The starting design is a helical minibinder of 91 residues that lies against bacterial elongation factor Ts, mainly along its second helix. All structures and binding effects described here are computed predictions, and none is an experimental measurement.

Target: MSLALVKELREKTGAGLLDCQKALGEASGDVDKALRLLRERGLAKAAKKATRTASDGAIGAYIHPGGKIGVLIEVNCETDFVAKTAEFQQLVKDLAMQVAAAAPRYVSREDVPAGELEAEREIYRAQARQSGKPEKIIERIVEGQVERFYKDVCLLEQPFVKQSDRTVAEIVNEAIVRFGVNVAVRRFARFQLGESLERRSDNKEISAGGALGA

Starting design: SALRLIRRLRSYLKARSDEFDELQSYLIIVIFTRLLAARAESSGSKAEKKKENKKAYDEMWEKNFGGELPESSKERVYKFIASLLEEDDND

In silico complex, binder last:
Amino acid sequence: MSLALVKELREKTGAGLLDCQKALGEASGDVDKALRLLRERGLAKAAKKATRTASDGAIGAYIHPGGKIGVLIEVNCETDFVAKTAEFQQLVKDLAMQVAAAAPRYVSREDVPAGELEAEREIYRAQARQSGKPEKIIERIVEGQVERFYKDVCLLEQPFVKQSDRTVAEIVNEAIVRFGVNVAVRRFARFQLGESLERRSDNKEISAGGALGA
Amino acid sequence: SALRLIRRLRSYLKARSDEFDELQSYLIIVIFTRLLAARAESSGSKAEKKKENKKAYDEMWEKNFGGELPESSKERVYKFIASLLEEDDND
């Protein structure tokens, strides 16, 4: 069994060394066949495990030097044992950095409030109508812009900043395969210095309420 | 392709790790990715597209960095990003 081919399979799929050795053996040394087997098994494993309860994990934190951007993220897995591994802790760190850099607002597209989605659609529709195109064409333009909106604001759909040919969802799926347990991003918070000042100045009663405490 | 251009930007930033830390480098990559996406939607002339790209770049840079990084860094990064956008236009 070629160690070089096994390492290649591991790098391309994230599968464990033993699984890569088995797949290569089953494929009779055919790397392309072994890769297909590992991807099929990985996808099936990830899908099965995604329904499992994952109440363990870690809270990740990132405070950028200078203190202007801060992130907290909860990444769950099935066991404390996995949570304590260096590989899981690195995943949590990478996801915190992703949130810091790409500023998602939601974990998945299902988390986007229907009211916000509709508001975005109306903006896109109004913009597209300025083109004078038929309504059918406008509808396709709006659908495309909605897809870009999801890929921008939903963490799982963002390009992974460390490896832009992969989405964050793909990184999480690879982690599920690697660890053999469900892994999920539960929630996160991103703070950027000064962002809340505009919201607070828009709410003058809160600022004046302390003075009006009678 | 967009991926090839992003790899070149990543290499540029890695060579300047004493100027940009890890998060700063990722923020610049996100700026570039958004410029690429916006360019695909633009319908103006080349000159109008360049002006829109510069405006969007300046706005995103200010939002992400404010005065945290020198103006010379902002100018050098834009020059490199602009050259990548020009290469993509010529494909």
């Amino acid at each position: 069994m070629s160690l070089a081919l096994v390492k290649e399979l591991r790098e391309k799929t994230g599968a464990g060394l033993l699984d890569c050795q088995k797949a290569l053996g089953e494929a009779s040394g055919d790397v392309d066949k072994a890769l297909r087997l590992l991807r099929e098994r990985g996808l099936a494993k990830a899908a099965k495990k995604a329904t499992r309860t994952a109440s363990d994990g870690a809270i990740g934190a990132y405070i950028h030097p200078g203190g202007k951007i801060g992130v907290l993220i909860e990444v769950n897995c099935e066991t404390d044992f996995v949570a304590k591994t260096a590989e899981f802790q690195q995943l949590v760190k990478d996801l915190a950095m992703q949130v810091a850099a790409a500023a998602p607002r939601y974990v998945s597209r299902e988390d986007v409030p229907a009211g916000e989605l509709e508001a975005e659609r109306e903006i896109y529709r109004a913009q597209a109508r300025q083109s004078g195109k038929p309504e059918k064409i406008i509808e396709r333009i709006v659908e495309g812009q909605v897809e870009r909106f999801y890929k921008d604001v939903c963490l799982l759909e963002q390009p992974f900043v460390k490896q832009s040919d992969r989405t964050v969802a793909e990184i999480v799926n690879e982690a599920i395969v690697r660890f053999g347990v469900n892994v999920a991003v539960r929630r996160f918070a991103r703070f950027q210095l000064g962002e809340s000042l505009e919201r607070r100045s828009d709410n003058k009663e809160i600022s004046a309420g302390g003075a009006l405490g009678a | 392709s967009a991926l090839r251009l992003i790899r070149r930007l990543r290499s540029y930033l890695k060579a300047r790790s004493d100027e940009f830390d890890e998060l700063q480098s990722y923020l610049i990559i996100v700026i570039f990715t958004r410029l690429l996406a916006a360019r695909a939607e633009s319908s103006g002339s080349k000159a109008e597209k360049k002006k829109e790209n510069k405006k969007a770049y300046d706005e995103m840079w200010e939002k992400n960095f404010g005065g945290e990084l020198p103006e010379s860094s902002k100018e050098r990064v834009y020059k490199f990003i602009a050259s990548l956008l020009e290469e993509d236009d010529n494909d």

On the binder's helix 2, L23 sits among target H64, M97, A100 and A101, while Y26 lies against target M97, V161 and K162. Binder L27 and V30 extend this largely nonpolar interface over target A101 and A102. Further along, binder R34 hydrogen-bonds to the backbone of target A102 and forms a salt bridge with D152, and binder E41 pairs with target R148.

Helix 1 meets a target loop, with binder L3 against S164 and D165, binder I6 against S164, and binder R10 hydrogen-bonded to S164 and the V161 backbone. Two more hydrogen bonds join binder D21 to target H64 and the backbone of binder K63 to target Q192. This is the initial working design, and all mutations are in the binder.

Predicted affinity for the target after L3K+D21H+I29T is greatly reduced, and the variant cannot be placed reliably. Lysine puts a charge where L3 rests on target S164 and D165, histidine replaces the aspartate that bonds to target H64, and threonine alters a faint contact with target S164. The first two seem likelier causes, but neither is isolated.

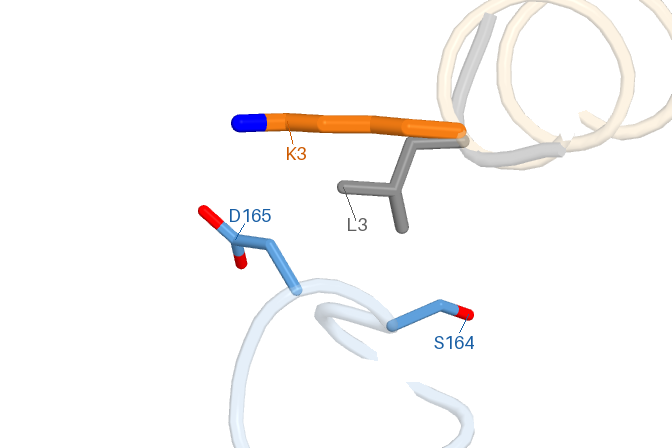
L3K, laid onto the earlier pose beside target S164 and D165, with the old side chain in gray, the new one in orange and target residues in blue. These views use one predicted model apiece and draw its polar contacts as dashes; some don't hold up in repeat predictions, and the text doesn't count them.

For L23W+Q24E+N64Q, the computed consequence is much weaker binding, with no dependable pose. Binder Q24 and N64 only graze target H64 and Q192, respectively, whereas L23 is surrounded by target H64, M97, A100 and A101. The much larger tryptophan ring may fit this site poorly.

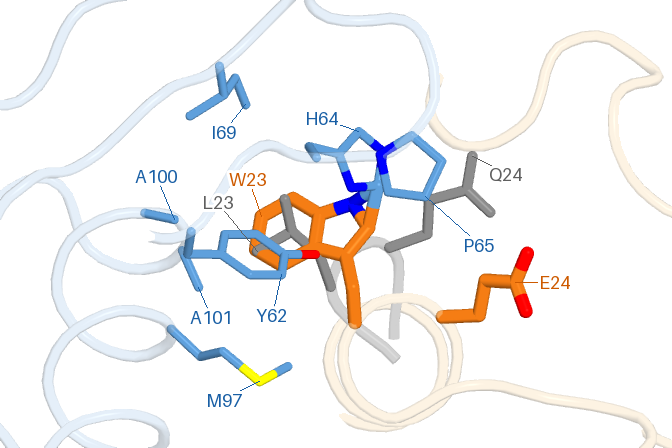
L23W+Q24E near target H64, M97, A100 and A101.

Modeling suggests that, with I6V+E41L, the binder loses much of its affinity. Valine shortens the side chain that meets target S164, and leucine cannot form the salt bridge that E41 makes with target R148. No trustworthy complex emerges to show which change matters more.

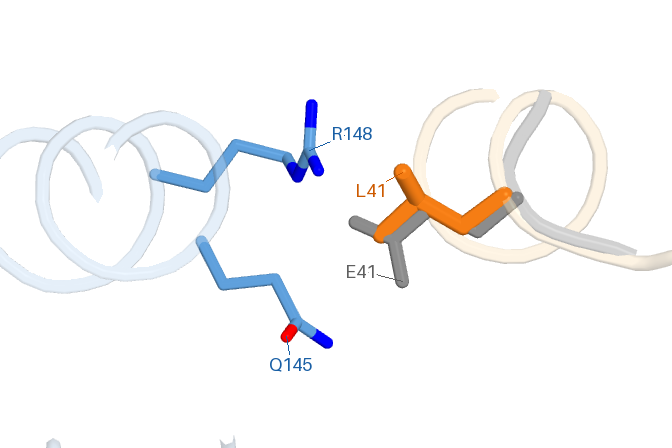
E41L, laid onto the earlier pose, with target Q145 and R148.

The R10T+Y26V variant is dropped, as it is predicted to bind far worse, and its placement is uncertain. Threonine is probably too short to reproduce the hydrogen bonds from R10 to target V161 and S164. Valine lacks the broad ring that Y26 lays across target M97, V161 and K162, so both mutations could loosen the hold on the same loop.

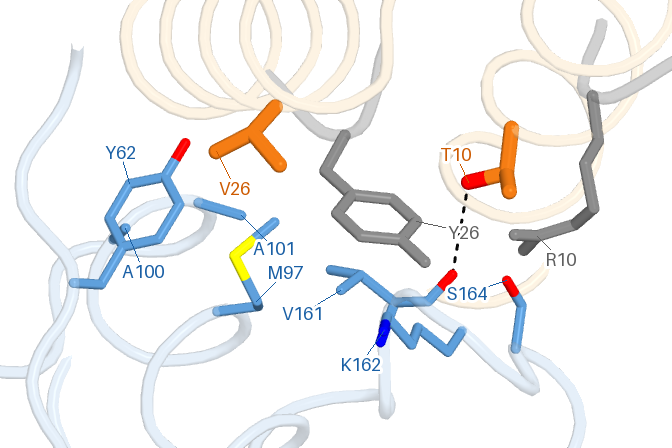
R10T+Y26V with target M97, V161, K162 and S164.

Computed affinity after L23Y+Q24S+E41Q is sharply reduced, again without a reliable pose. Tyrosine brings a ring and a hydroxyl to the mostly nonpolar site around target M97, while glutamine removes the charge facing target R148. Either could contribute, and serine replaces a residue that only brushes target H64.

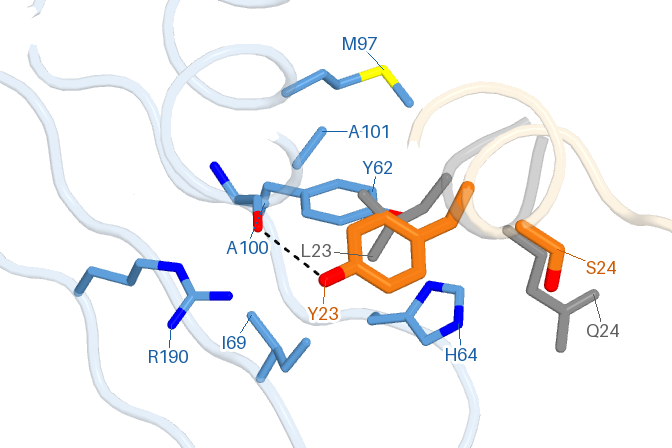
L23Y+Q24S with target Y62, H64, I69 and M97.

With L23M+E41D, predicted binding worsens, although the binder still docks. Methionine keeps the leucine's partners and also reaches target Y62, and aspartate retains the salt bridge to target R148 but no longer packs against it. Elsewhere, binder L27 gains target I69, binder E68 replaces D21 in bonding to target H64, and binder I6 leaves target S164. The added contacts apparently do not make up for those lost.

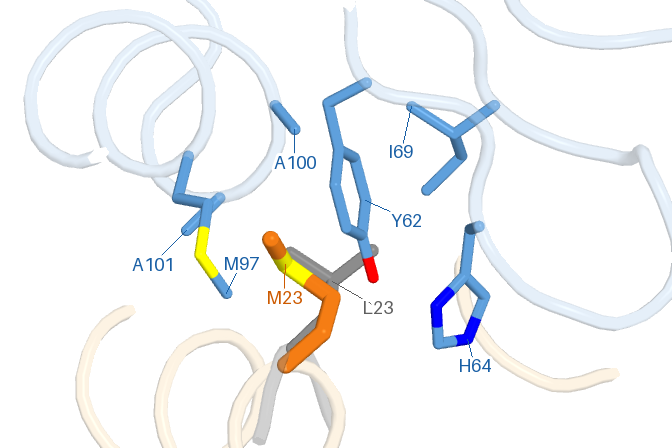
L23M among target Y62, H64, M97, A100 and A101.

Modeling indicates that the binder loses affinity with Y12F+L23F+E41L. Binder F23 adds target Y62 and I69 to the leucine's contacts, and L41 lies against target Q145 and R148 without a salt bridge. Position 12 stays off the interface, while binder L3 loses target S164 and binder D21 loses its bond to target H64. That bond also disappears alongside L23M, which suggests that a longer or bulkier residue at position 23 disturbs its neighbors.

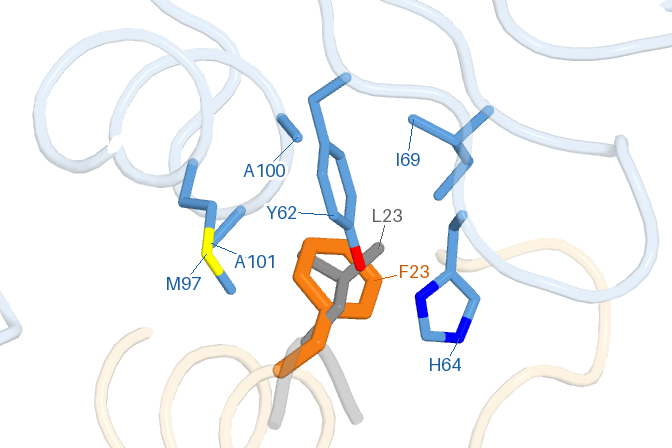
L23F with target Y62, H64, I69 and M97.

The R10L+E41L variant is set aside, with far weaker predicted binding and no well-defined complex. Leucine can supply neither the hydrogen bonds from R10 to target V161 and S164 nor the charge that pairs with target R148. The preceding variant docks while carrying E41L, so suspicion falls more on the loss of R10.

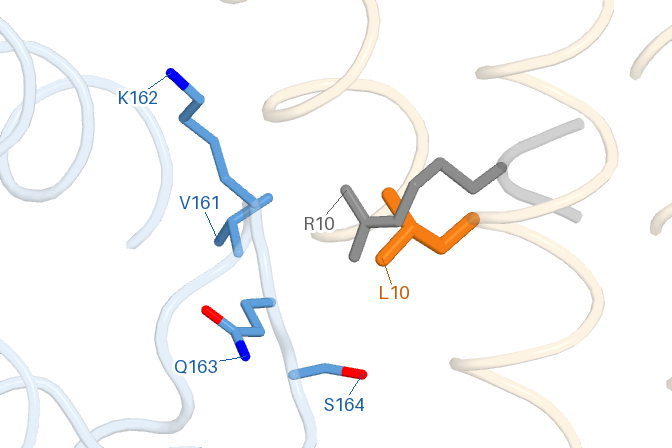
R10L beside target V161, K162, Q163 and S164.

Predicted affinity after A37G+E62R is improved, and this variant becomes the working design. Neither original residue has a lasting contact with the target. On helix 3, the new R62 forms a salt bridge with target E198, while G37 on helix 2 comes just within reach of target R148. Turning a negative charge positive near an acidic residue is a plausible benefit, though the glycine may share the credit.

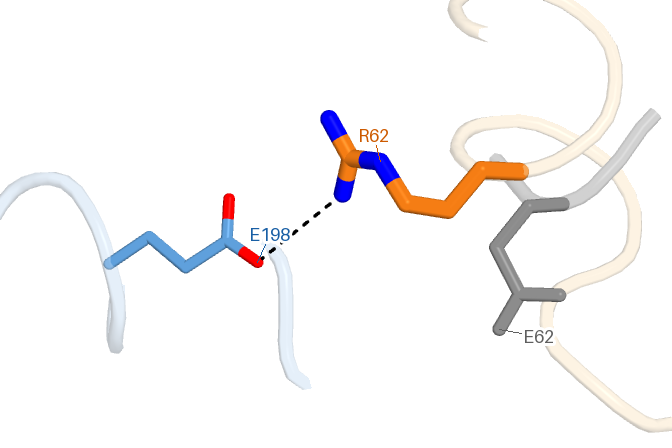
E62R with target E198.

In the case of T33Q+N53S, modeled binding improves, and both mutations are carried forward. Binder T33 only skims target P159, whereas the longer glutamine rests against the proline, adding to the surface that helix 2 covers. Position 53 makes no persistent contact before or after, so the glutamine is the more apparent explanation, although it is not tested alone.

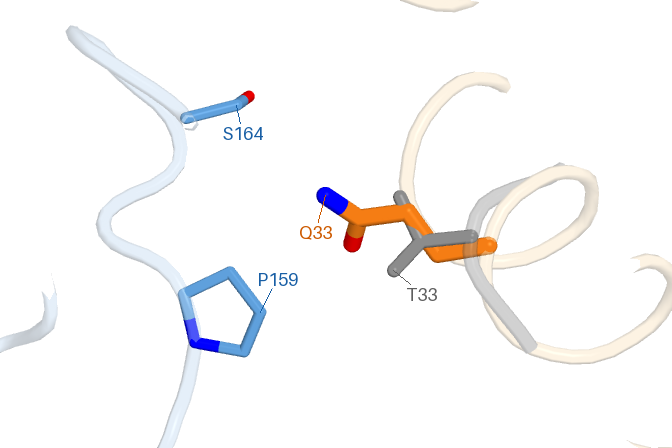
T33Q with target P159 and S164.

Modeling suggests a large loss of affinity upon R10E+E22M+L27E. Binder E10 still bonds to target S164 but not to the V161 backbone, consistent with a carboxylate being unable to donate hydrogen bonds as arginine does. Binder E22 lies against target M97 in the working design, and methionine gives up this contact. Binder E27 stays on target A101, placing a charge against a nonpolar surface. Binder L23 also loses a contact it has acquired with target I69, and new contacts with target D152 and R190 do not appear to compensate.

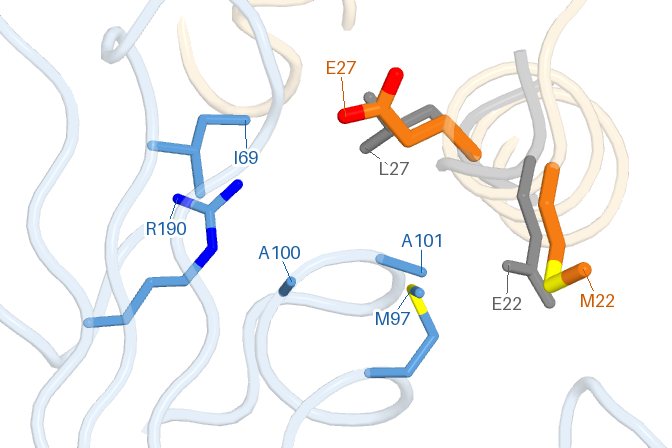
E22M+L27E near target I69, M97, A101 and R190.

The E75K+K79A variant is discarded because it is expected to bind worse. Both positions are on helix 4, and neither engages the target before or after mutation. Binder L23 loses target I69, while binder R34 gains a hydrogen bond to the backbone of target D152. These indirect changes do not clearly explain the result.

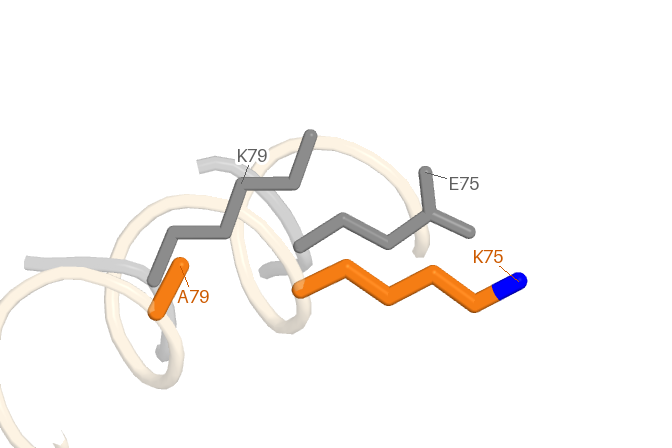
E75K+K79A, with no target residue near enough to draw.

Computed affinity after R7E+L27T+E41L is improved, and all three mutations join the working design. Binder L41 gives up the salt bridge to target R148 but keeps the packing against Q145 and R148 and extends it to G144. Leucine may suit this stretch of target helix, where a glycine leaves room beside the aliphatic parts of two long side chains. Binder T27 has only a light contact with target A101, binder E7 grazes target S164, and binder R34 engages target D152 more fully. E41L also occurs in three rejected variants, so its partners probably account for much of those losses, and its own share of this gain is unresolved.

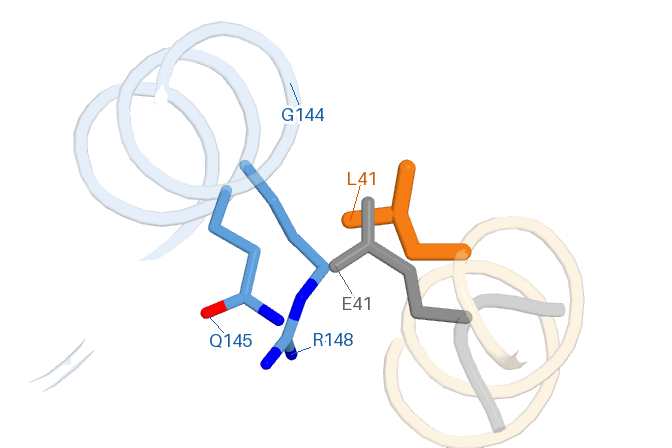
E41L against target G144, Q145 and R148.

For D21P+E22D+E68A, the predicted result is much poorer binding. Proline removes the hydrogen bond from binder D21 to target H64, and the shorter D22 no longer reaches target M97. Alanine eliminates the packing and salt bridge that binder E68 makes with target K68 in the working design. With nothing gained in return, these acidic residues appear to matter as a group.

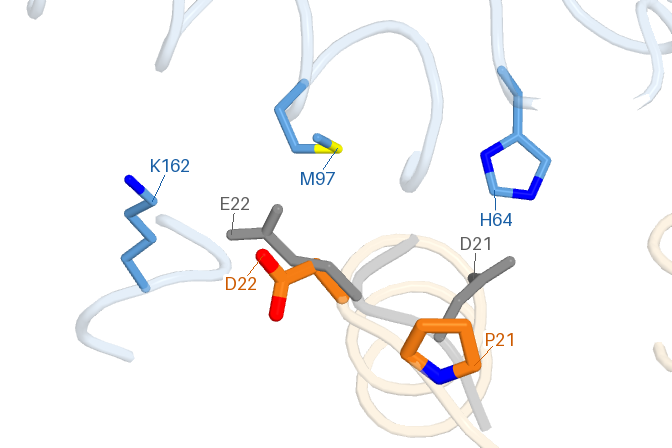
D21P+E22D with target H64, M97 and K162.

According to the modeling, R10S+D21N+L23H costs the binder much of its affinity and leaves it without a credible pose. Serine lacks the reach of R10 toward target V161 and S164, asparagine removes the charge beside target H64, and histidine puts a polar ring in the leucine's site by target M97. The result agrees with earlier losses involving these positions but does not separate them.

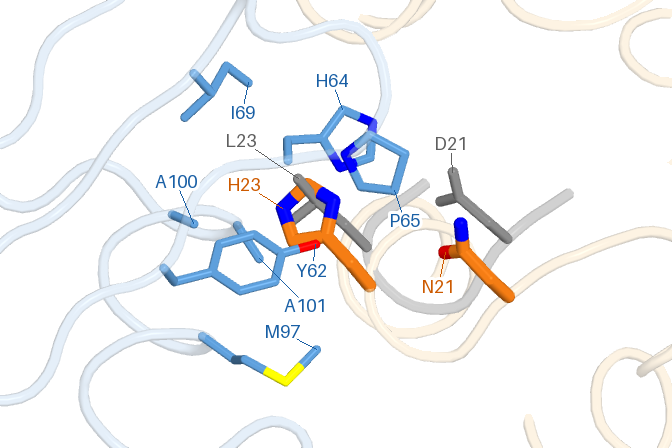
D21N+L23H near target H64, M97, A100 and A101.

The S43D+R62E variant brings no clear gain or loss in predicted binding, and the working design stays as it is. Binder D43 turns a glancing loop contact with target K133 into packing and a salt bridge. Binder R62 by now only brushes target E198, and reverting to glutamate removes that contact. The two effects may cancel, or both may be small.

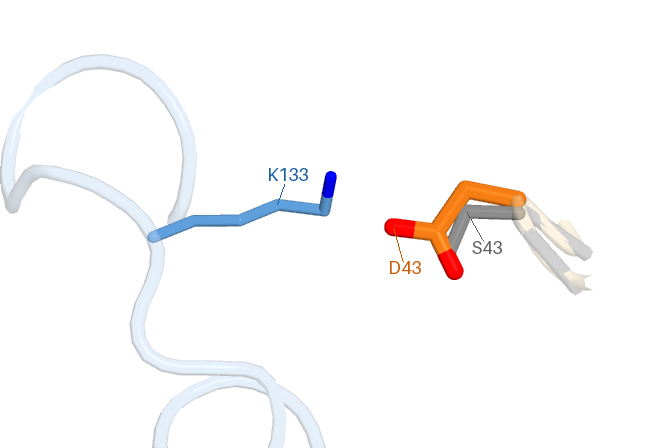
S43D with target K133.

Predicted affinity after Y26W+R34I+N64Y is greatly reduced, and the binder shifts on the target. Binder W26 adds target Q98 and A101 to the tyrosine's partners, binder I29 meets target V161, and binder Y64 makes only light contacts. Isoleucine, however, loses the salt bridge from R34 to target D152 and its hydrogen bonds to the A102 and D152 backbones. Losing these directional interactions plausibly lets the binder slip, though the larger rings could also displace it.

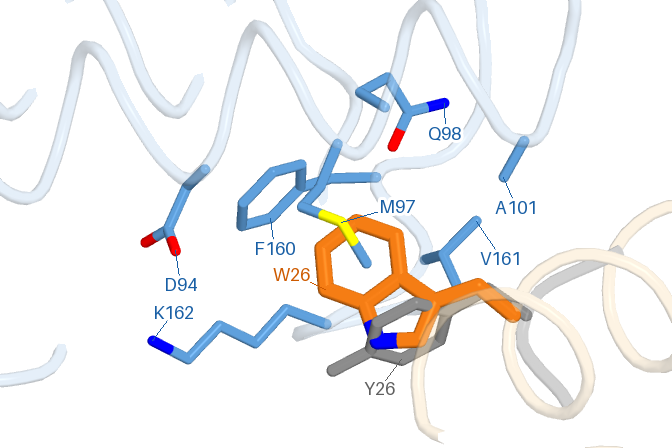
Y26W with target M97, Q98, A101, V161 and K162.

The best design overall is the starting design with R7E+L27T+T33Q+A37G+E41L+N53S+E62R. It is predicted to bind far better than the start, and its interface is modeled with confidence.

Final design: SALRLIERLRSYLKARSDEFDELQSYTIIVIFQRLLGARALSSGSKAEKKKESKKAYDEMWRKNFGGELPESSKERVYKFIASLLEEDDND

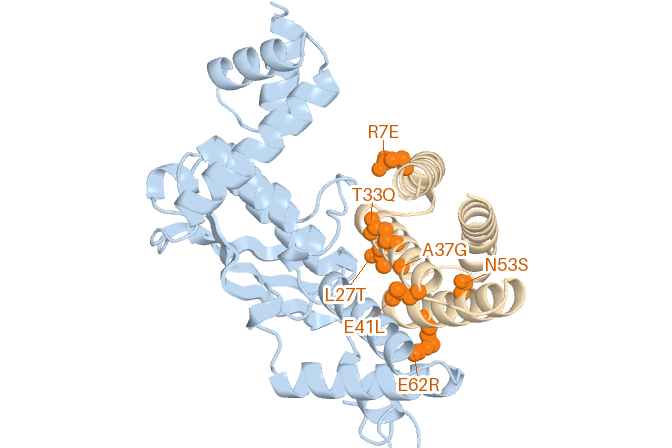
The final complex, with the target in pale blue, the binder in pale orange and side chains that differ from the start as orange spheres.

The predictions favor a binder that covers the target's M97, A100 and A101 patch with leucine at position 23 and tyrosine at 26, with V30 continuing onto target A102. Two binder arginines flank this packing and reach the target's backbone: R10 at the V161 to S164 loop, and R34 at A102 and D152. Acidic binder residues at 21, 22 and 68 meet target H64, M97 and K68, respectively, and aliphatic L3 and I6 cover target S164. The predicted gains accompany glutamine at 33 against target P159, leucine at 41 against the target's G144 to R148 stretch and, less certainly, arginine at 62 near target E198.

Because every variant combines mutations, these preferences are inferences. The predictions argue against replacing R10 or R34, putting a ring or a longer side chain at 23, shrinking Y26, or changing the acidic residues at 21, 22 and 68 together. They favor keeping this central arrangement intact and adding packing further along helix 2.